Client: What is the target, and where does the binder sit?

Consultant: It is a PemK/MazF family toxin from a type II toxin-antitoxin system of Methanosarcinales. The binder, a nanobody, is modelled against a largely acidic patch of helices, strand and loops. All structures and binding outcomes here are computed, not measured.

Client: Here is the target: MTIYEQGDIVLVPFPFTDLTAVKKRPALVVSANWYNKRYRDVVLVAVTSRVPHILDELDYRITESDFKTGKLYKDSVVKLGKVFTIENSLIHRKVCGLRSQTMEEILDRLDGVYREHVV

And the starting nanobody: QVQLVESGGGLVQAGGSLTLSCVASGRPISNYVVGWFRQAPGKEREFVAAISVSGDETNYADSVKGRFTISRDDAKNTVYLQMNSLKPEETAVYYCAAATVPSVRALRGRAKYWGQGTQVTVSS

Predicted structure:
């Protein structure tokens, strides 16, 4: 059984309504390594190569400098509001891995999606 | 790691105006809440202004409200501070700062990346 780590960008199947075609989409593993080792599911955030002209609070842009292993060929955006889970056996493969500093920034932004900010 | 470089400081007479620029490199400024802080000689660094990732929300220190305006131009990887009606007590080194915090208010205590500063001197 392959164990994926926080910060891995993986290809996952995403079924279409016609059930005859499954396209693979990149997604970022955001669940912690202790979670990924203990449970069969992983928590993912969608990644897209469609980079908006103006980012909003739910967008994090990744570029070449953000990878510790491998790379994506296009600048991409982590869609912080598009969180989902899948069983780890359904992950096709790892494509690349983000640097820990980049992941720290992404996790800071994700905290803001869930934690109410009373200041 | 994002690098921040301030410019636009200088000597100006009281009541005058300056525009400060903060240019980012290494990473896109568009990922960050960005703000300005200042430090006068012998004083602690204080918050001046902040702007959200989208640019839709801003926050200002009470002492500068109505006179200072923060803005961002992510295509130029730059954040600006327009300072009008400057006072001698606003003489300070002005710093650009950034973080991946969830809000403009959170920047005050959680700024992570800092420029080296630009001197603003307001003469009476």
């Amino acid at each position: 059984m392959t164990i994926y780590e926080q910060g891995d960008i993986v290809l996952v199947p995403f079924p279409f309504t016609d059930l005859t075609a499954v396209k693979k989409r990149p997604a970022l593993v955001v669940s912690a390594n202790w979670y990924n080792k203990r449970y069969r599911d992983v928590v993912l955030v969608a990644v897209t190569s469609r980079v908006p002209h103006i980012l909003d609070e739910l967008d994090y842009r990744i570029t070449e400098s953000d990878f510790k292993t491998g790379k994506l060929y296009k600048d991409s955006v982590v869609k912080l509001g598009k969180v989902f889970t899948i069983e780890n056996s359904l992950i096709h493969r790892k494509v690349c891995g983000l640097r820990s500093q980049t992941m720290e920034e992404i996790l800071d932004r994700l905290d803001g999606v869930y934690r109410e900010h009373v200041v | 790691q994002v690098q921040l470089v301030e410019s636009g400081g200088g000597l100006v007479q009281a009541g005058g105006s300056l525009t400060l620029s903060c240019v980012a490199s290494g990473r896109p400024i568009s990922n960050y809440v960005v703000g300005w802080f200042r430090q006068a000689p012998g004083k602690e660094r204080e918050f001046v202004a902040a702007i959200s990732v989208s640019g839709d929300e801003t926050n200002y220190a009470d002492s500068v409200k109505g006179r200072f305006t923060i803005s961002r131009d992510d295509a130029k990887n730059t954040v600006y501070l327009q300072m009008n009606s400057l006072k001698p007590e606003e003489t300070a080194v002005y710093y650009c700062a950034a973080a991946t915090v969830p809000s403009v208010r959170a920047l005050r205590g959680r700024a992570k990346y800092w420029g080296q500063g630009t001197q603003v001197t307001v003469s009476s």

Numbering runs sequentially along each chain, without an antibody scheme. How would T100L in CDR3 change the interaction?

Consultant: It is predicted to strengthen it. Binder Thr100 rests against target Glu105 and Arg109 and hydrogen-bonds to Asp108. Leucine gives up that bond but lies against all three, probably suiting their carbon stems, while binder Lys112 gains a salt bridge to Asp108. This becomes the reference, the best design so far, on which further mutations are made.

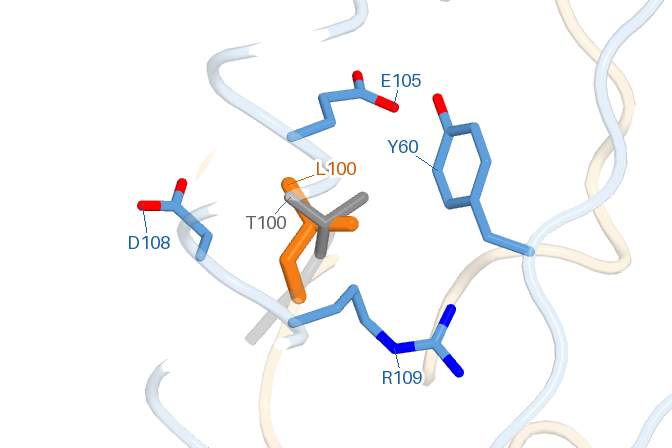
T100L beside target Tyr60, Glu105, Asp108 and Arg109, with the old side chain gray, the new orange and target residues blue. These views use one predicted model apiece and draw its polar contacts as dashes; the text counts only contacts that most of the models share.

Client: Does P28T with V53P bring stronger binding than the reference?

Consultant: No, predicted binding weakens sharply. In CDR1, Pro28 grazes target Arg61 and Thr63; in CDR2, Val53 covers target Leu55, Asp56 and Glu57. The variant has no reliable placement. Moving prolines may reshape the loops, but neither mutation can be singled out.

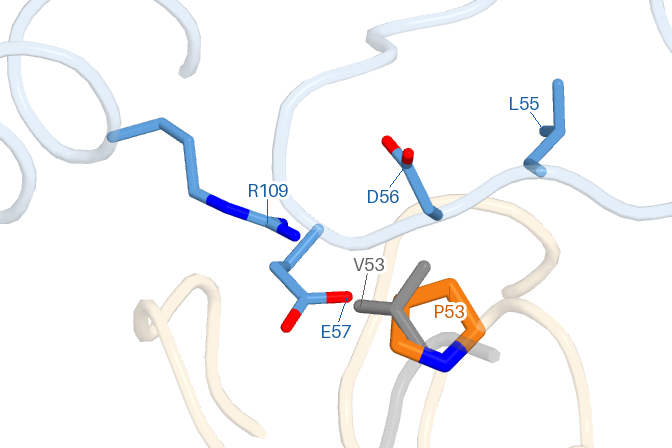
V53P beside target Leu55, Asp56, Glu57 and Arg109.

Client: How does P102V with A106L compare with the reference?

Consultant: It outperforms it in predicted affinity, and both CDR3 mutations stay. Binder Pro102 contacts target Gly112 and His117, whereas valine meets Gly112 and Glu57. Binder Ala106 only brushes target Val119, whereas leucine takes over His117. The binder's backbone at 100 and 101 gains hydrogen bonds to target Arg109, and its Ser30 meets target Leu55, though its Ser54 loses hydrogen bonds to target Glu57. Together, the pair may seat CDR3 better.

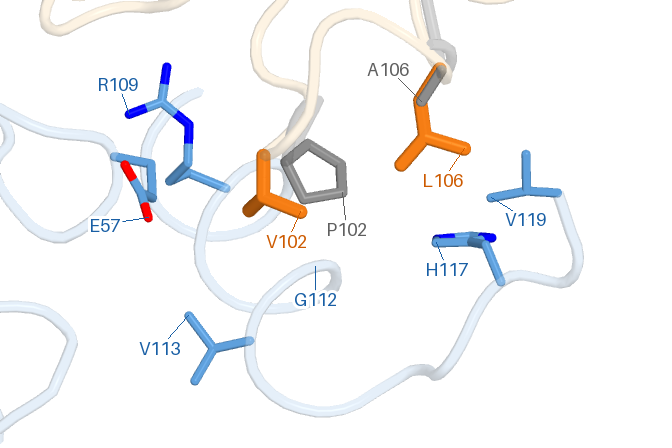
P102V and A106L beside target Glu57, Arg109, Gly112, Val113, His117 and Val119.

Client: Does Y32F with Y113Q tend to improve or spoil binding?

Consultant: It is predicted to spoil it badly. Both binder tyrosines, in CDR1 and CDR3, touch and hydrogen-bond to target Glu105. The variant finds no convincing position, plausibly because that carboxylate loses their hydroxyls.

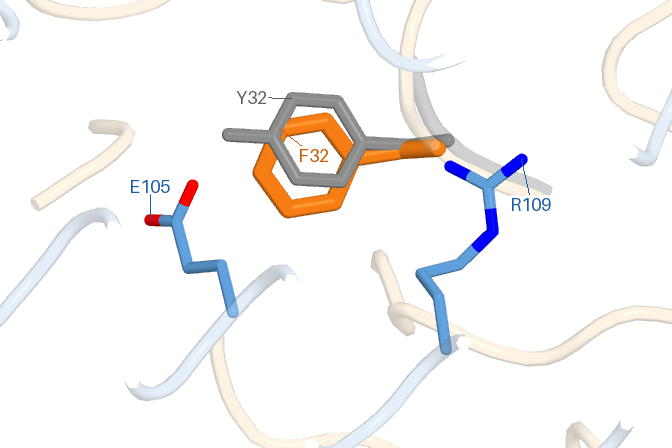
Y32F beside target Glu105 and Arg109.

Client: What does L100M do to affinity?

Consultant: It reduces predicted affinity, so leucine stays. Methionine keeps the contact with target Glu105 and the backbone bond to Arg109, but leaves Asp108 to lie against Tyr60 and Arg109. Binder Arg110 also reaches target His117. These contacts don't clearly explain the drop; methionine's flexibility may carry a cost.

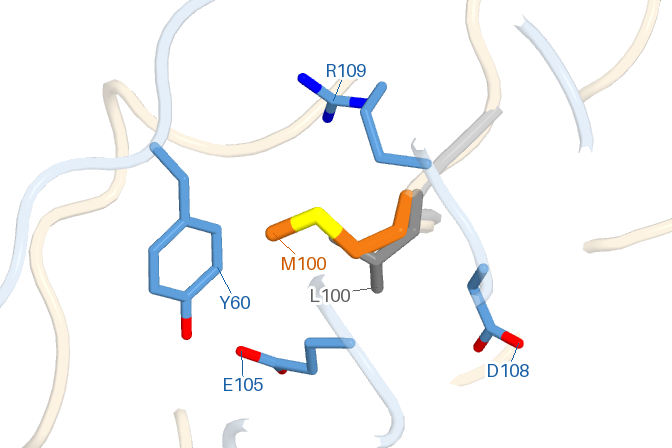
L100M beside target Tyr60, Glu105, Asp108 and Arg109.

Client: How would Y32F with Y113F change the interaction?

Consultant: It would weaken it greatly, the prediction says. The binder keeps both rings and loses only the hydroxyls that bond to target Glu105, yet no dependable complex emerges. That suggests at least one hydroxyl matters, without showing which.

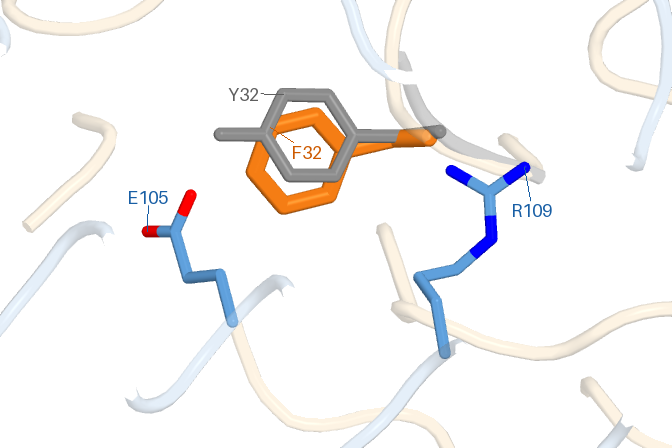
Y32F with target Glu105 and Arg109.

Client: Does L100Y with V101N bring stronger binding?

Consultant: No, modelled binding weakens severely. Binder Leu100 lies against target Glu105 and Asp108, and both mutated positions bond to target Arg109 through their backbone. The variant's placement is uncertain. A bulky ring or a new polar neighbour could disturb that close approach.

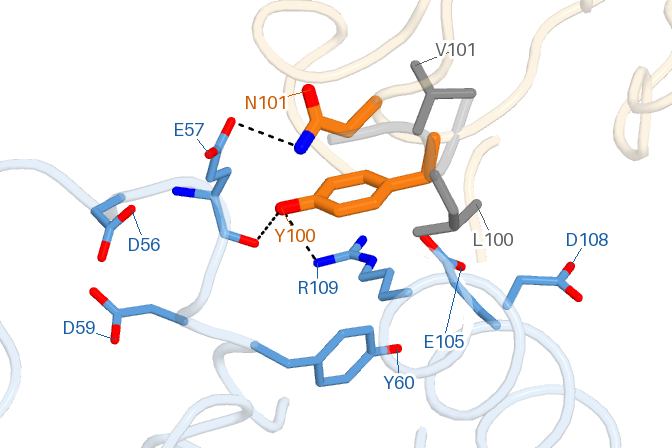
L100Y and V101N beside target Asp56, Glu57, Asp59, Tyr60, Glu105, Asp108 and Arg109.

Client: How does N31D in CDR1 compare with the reference?

Consultant: Its predicted affinity falls far short. Binder Asn31 nestles against target Tyr60 and Arg61, hydrogen-bonds to the Arg61 backbone, and uses its own backbone to bond to Arg109. With aspartate, no trustworthy arrangement appears. The size is similar, so the likely trouble is losing the amide donor or adding negative charge near an acidic surface.

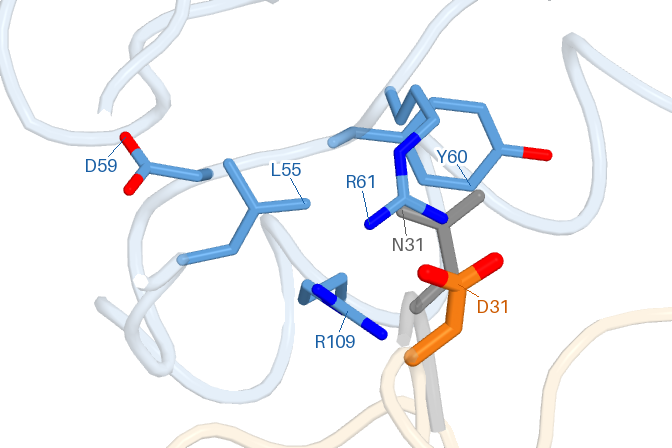
N31D beside target Leu55, Asp59, Tyr60, Arg61 and Arg109.

Client: Does R105G with L106A improve or spoil binding?

Consultant: It is expected to spoil it considerably. Binder Arg105 leans on target Val119, while glycine makes no lasting contact. Binder Ala106 still touches target His117, with less surface than leucine. Reduced packing or a looser CDR3 could be responsible.

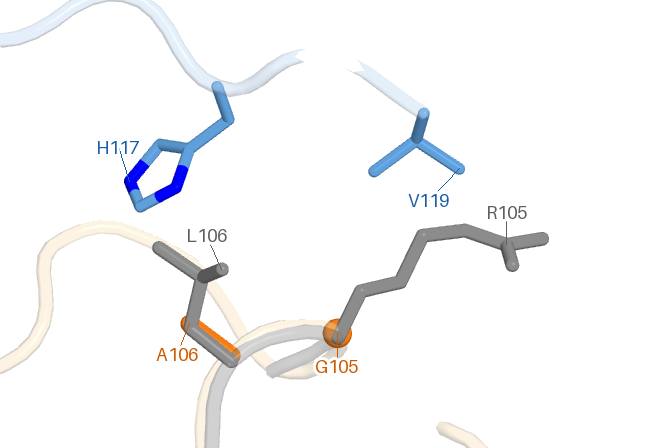
R105G and L106A beside target His117 and Val119.

Client: What does L100I with V102P do to affinity?

Consultant: It reduces computed affinity steeply. Binder Leu100 contacts target Glu105, Asp108 and Arg109, and binder Val102 meets target Glu57 and Gly112; the variant cannot be placed reliably. Earlier designs accommodate Pro102, which casts suspicion on isoleucine's branching near the backbone, but this round doesn't isolate it.

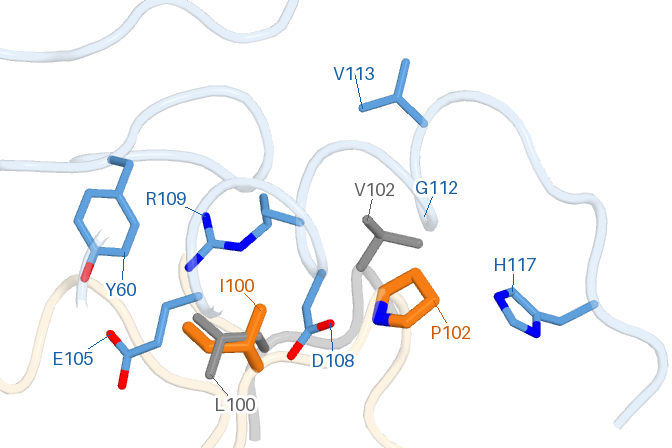
L100I and V102P beside target Tyr60, Glu105, Asp108, Arg109, Gly112, Val113 and His117.

Client: How would R27E in CDR1 change the interaction?

Consultant: It is predicted to weaken it drastically. Binder Arg27 forms salt bridges with target Asp66 and Glu105, touches Gln101 and hydrogen-bonds to Thr102, despite the target's like-charged Arg99 nearby. Glutamate yields no credible complex, presumably because those acids now repel it.

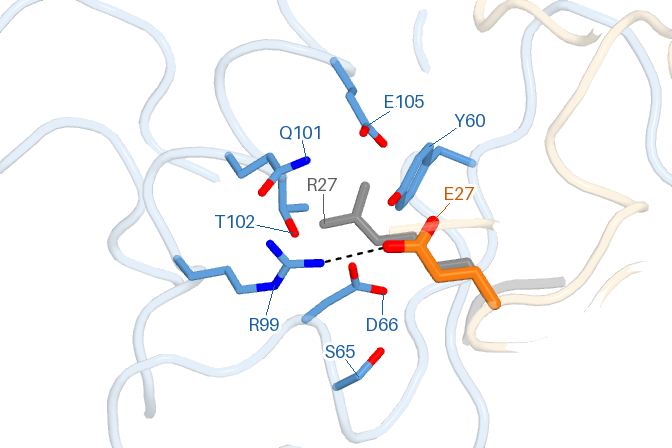
R27E beside target Tyr60, Ser65, Asp66, Arg99, Gln101, Thr102 and Glu105.

Client: Does S54R with L100N bring stronger binding?

Consultant: No, predicted binding is much weaker. In CDR2, Arg54 touches target Asp56, as serine does. Binder Asn100 hydrogen-bonds to target Arg109 and the Glu105 backbone but drops leucine's contact with Asp108. Although binder Pro28 gains contact with target Arg61, the binder loses its Val101 backbone bond, Lys112 salt bridge and Tyr113 packing. The new polar contacts seem a poor trade, though either mutation may contribute.

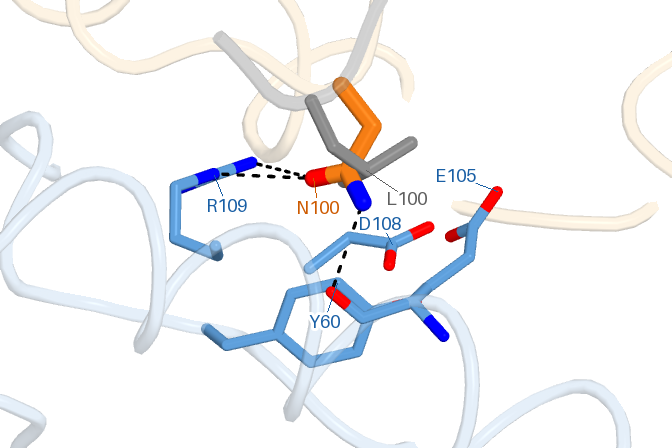
L100N beside target Tyr60, Glu105, Asp108 and Arg109.

Client: Does L100Q with K112N tend to improve or spoil binding?

Consultant: It spoils modelled binding heavily. Binder Leu100 and Lys112 both engage target Asp108, through packing and a salt bridge respectively. The variant's contacts are uncertain, but removing nonpolar surface and positive charge together probably undermines that patch.

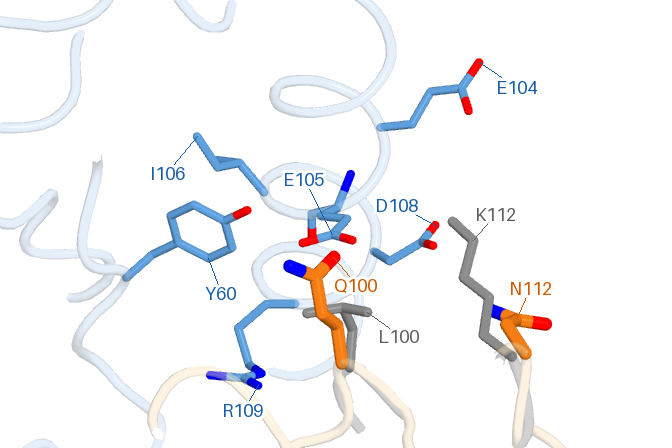
L100Q and K112N, laid onto the reference's pose, beside target Tyr60, Glu104, Glu105, Ile106, Asp108 and Arg109.

Client: What does R27K with A99G do to affinity?

Consultant: It raises predicted affinity, and both join the reference. Binder Lys27 keeps the salt bridges to target Asp66 and Glu105, trades the Gln101 and Thr102 contacts for a hydrogen bond to Tyr60, and no longer sits near target Arg99. In CDR3, position 99 only skims target Arg109 either way. Less repulsion or a freer backbone may help; the credit belongs to the pair.

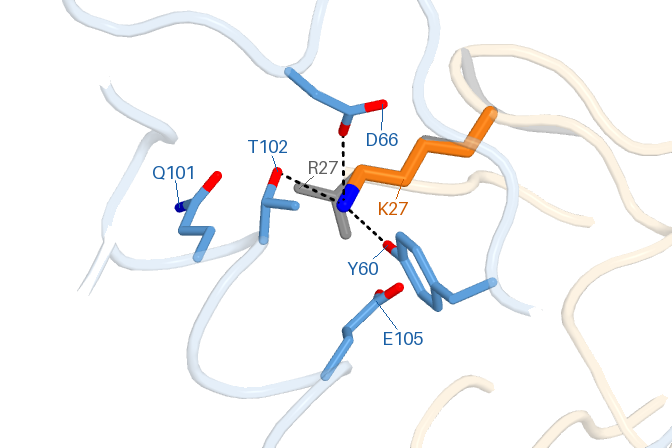
R27K beside target Tyr60, Asp66, Gln101, Thr102 and Glu105.

Client: How would V53P with V102D change the interaction?

Consultant: It would weaken it greatly, by prediction. Binder Val53 spans target Leu55 to Glu57, and binder Val102 sits against target Gly112. The variant settles nowhere convincing. Proline may distort CDR2, or aspartate may be repelled by target Glu57.

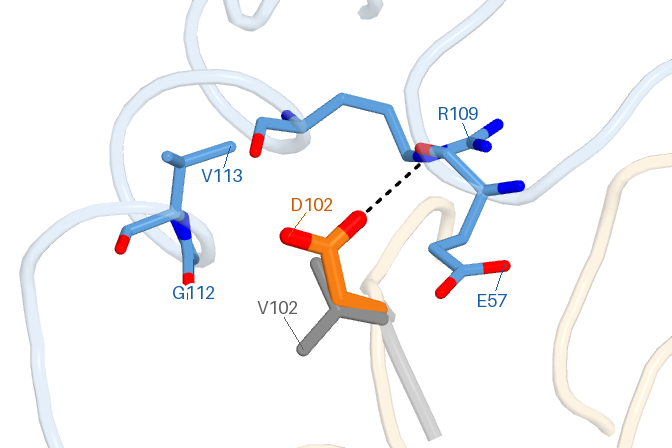
V102D beside target Glu57, Arg109, Gly112 and Val113.

Client: Which design comes out best overall?

Consultant: The one carrying R27K, A99G, T100L, P102V and A106L. It is predicted to bind far better than the start, with a confidently modelled interface.

Its sequence is: QVQLVESGGGLVQAGGSLTLSCVASGKPISNYVVGWFRQAPGKEREFVAAISVSGDETNYADSVKGRFTISRDDAKNTVYLQMNSLKPEETAVYYCAAGLVVSVRLLRGRAKYWGQGTQVTVSS

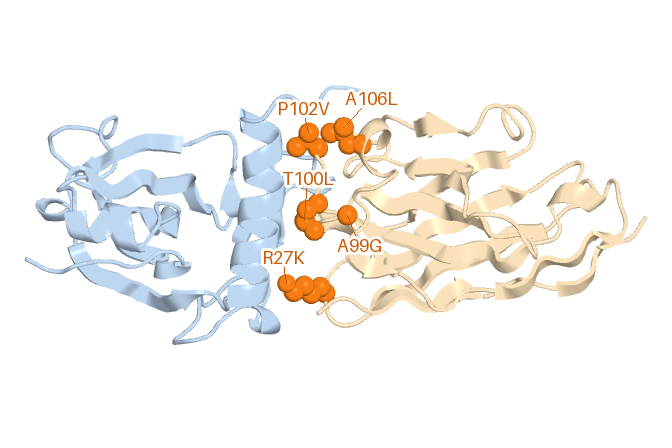
The whole final complex, with the target pale blue, the binder pale orange and side chains that differ from the start as orange spheres.

Client: What does this target want from a binder?

Consultant: The predictions favor positive charges and hydrogen-bond donors facing its acids: binder Lys27 at target Asp66 and Glu105, binder Lys112 at target Asp108, and binder Tyr32 and Tyr113 at target Glu105. They also favor a neutral amide at binder position 31, against the target's Arg61 backbone.

For packing, they favor leucine at binder position 100, with the backbone there and at 101 bonding to target Arg109. The binder's Val53, Val102, Arg105 and Leu106 extend the contact onto neighbouring surfaces.

They disfavor acids at binder positions 27 and 31 and, less severely, methionine at 100. On evidence from paired mutations only, they also argue against removing both tyrosine hydroxyls, shrinking 105 and 106 together, proline at 53, aspartate at 102, and polar, aromatic or beta-branched replacements for Leu100.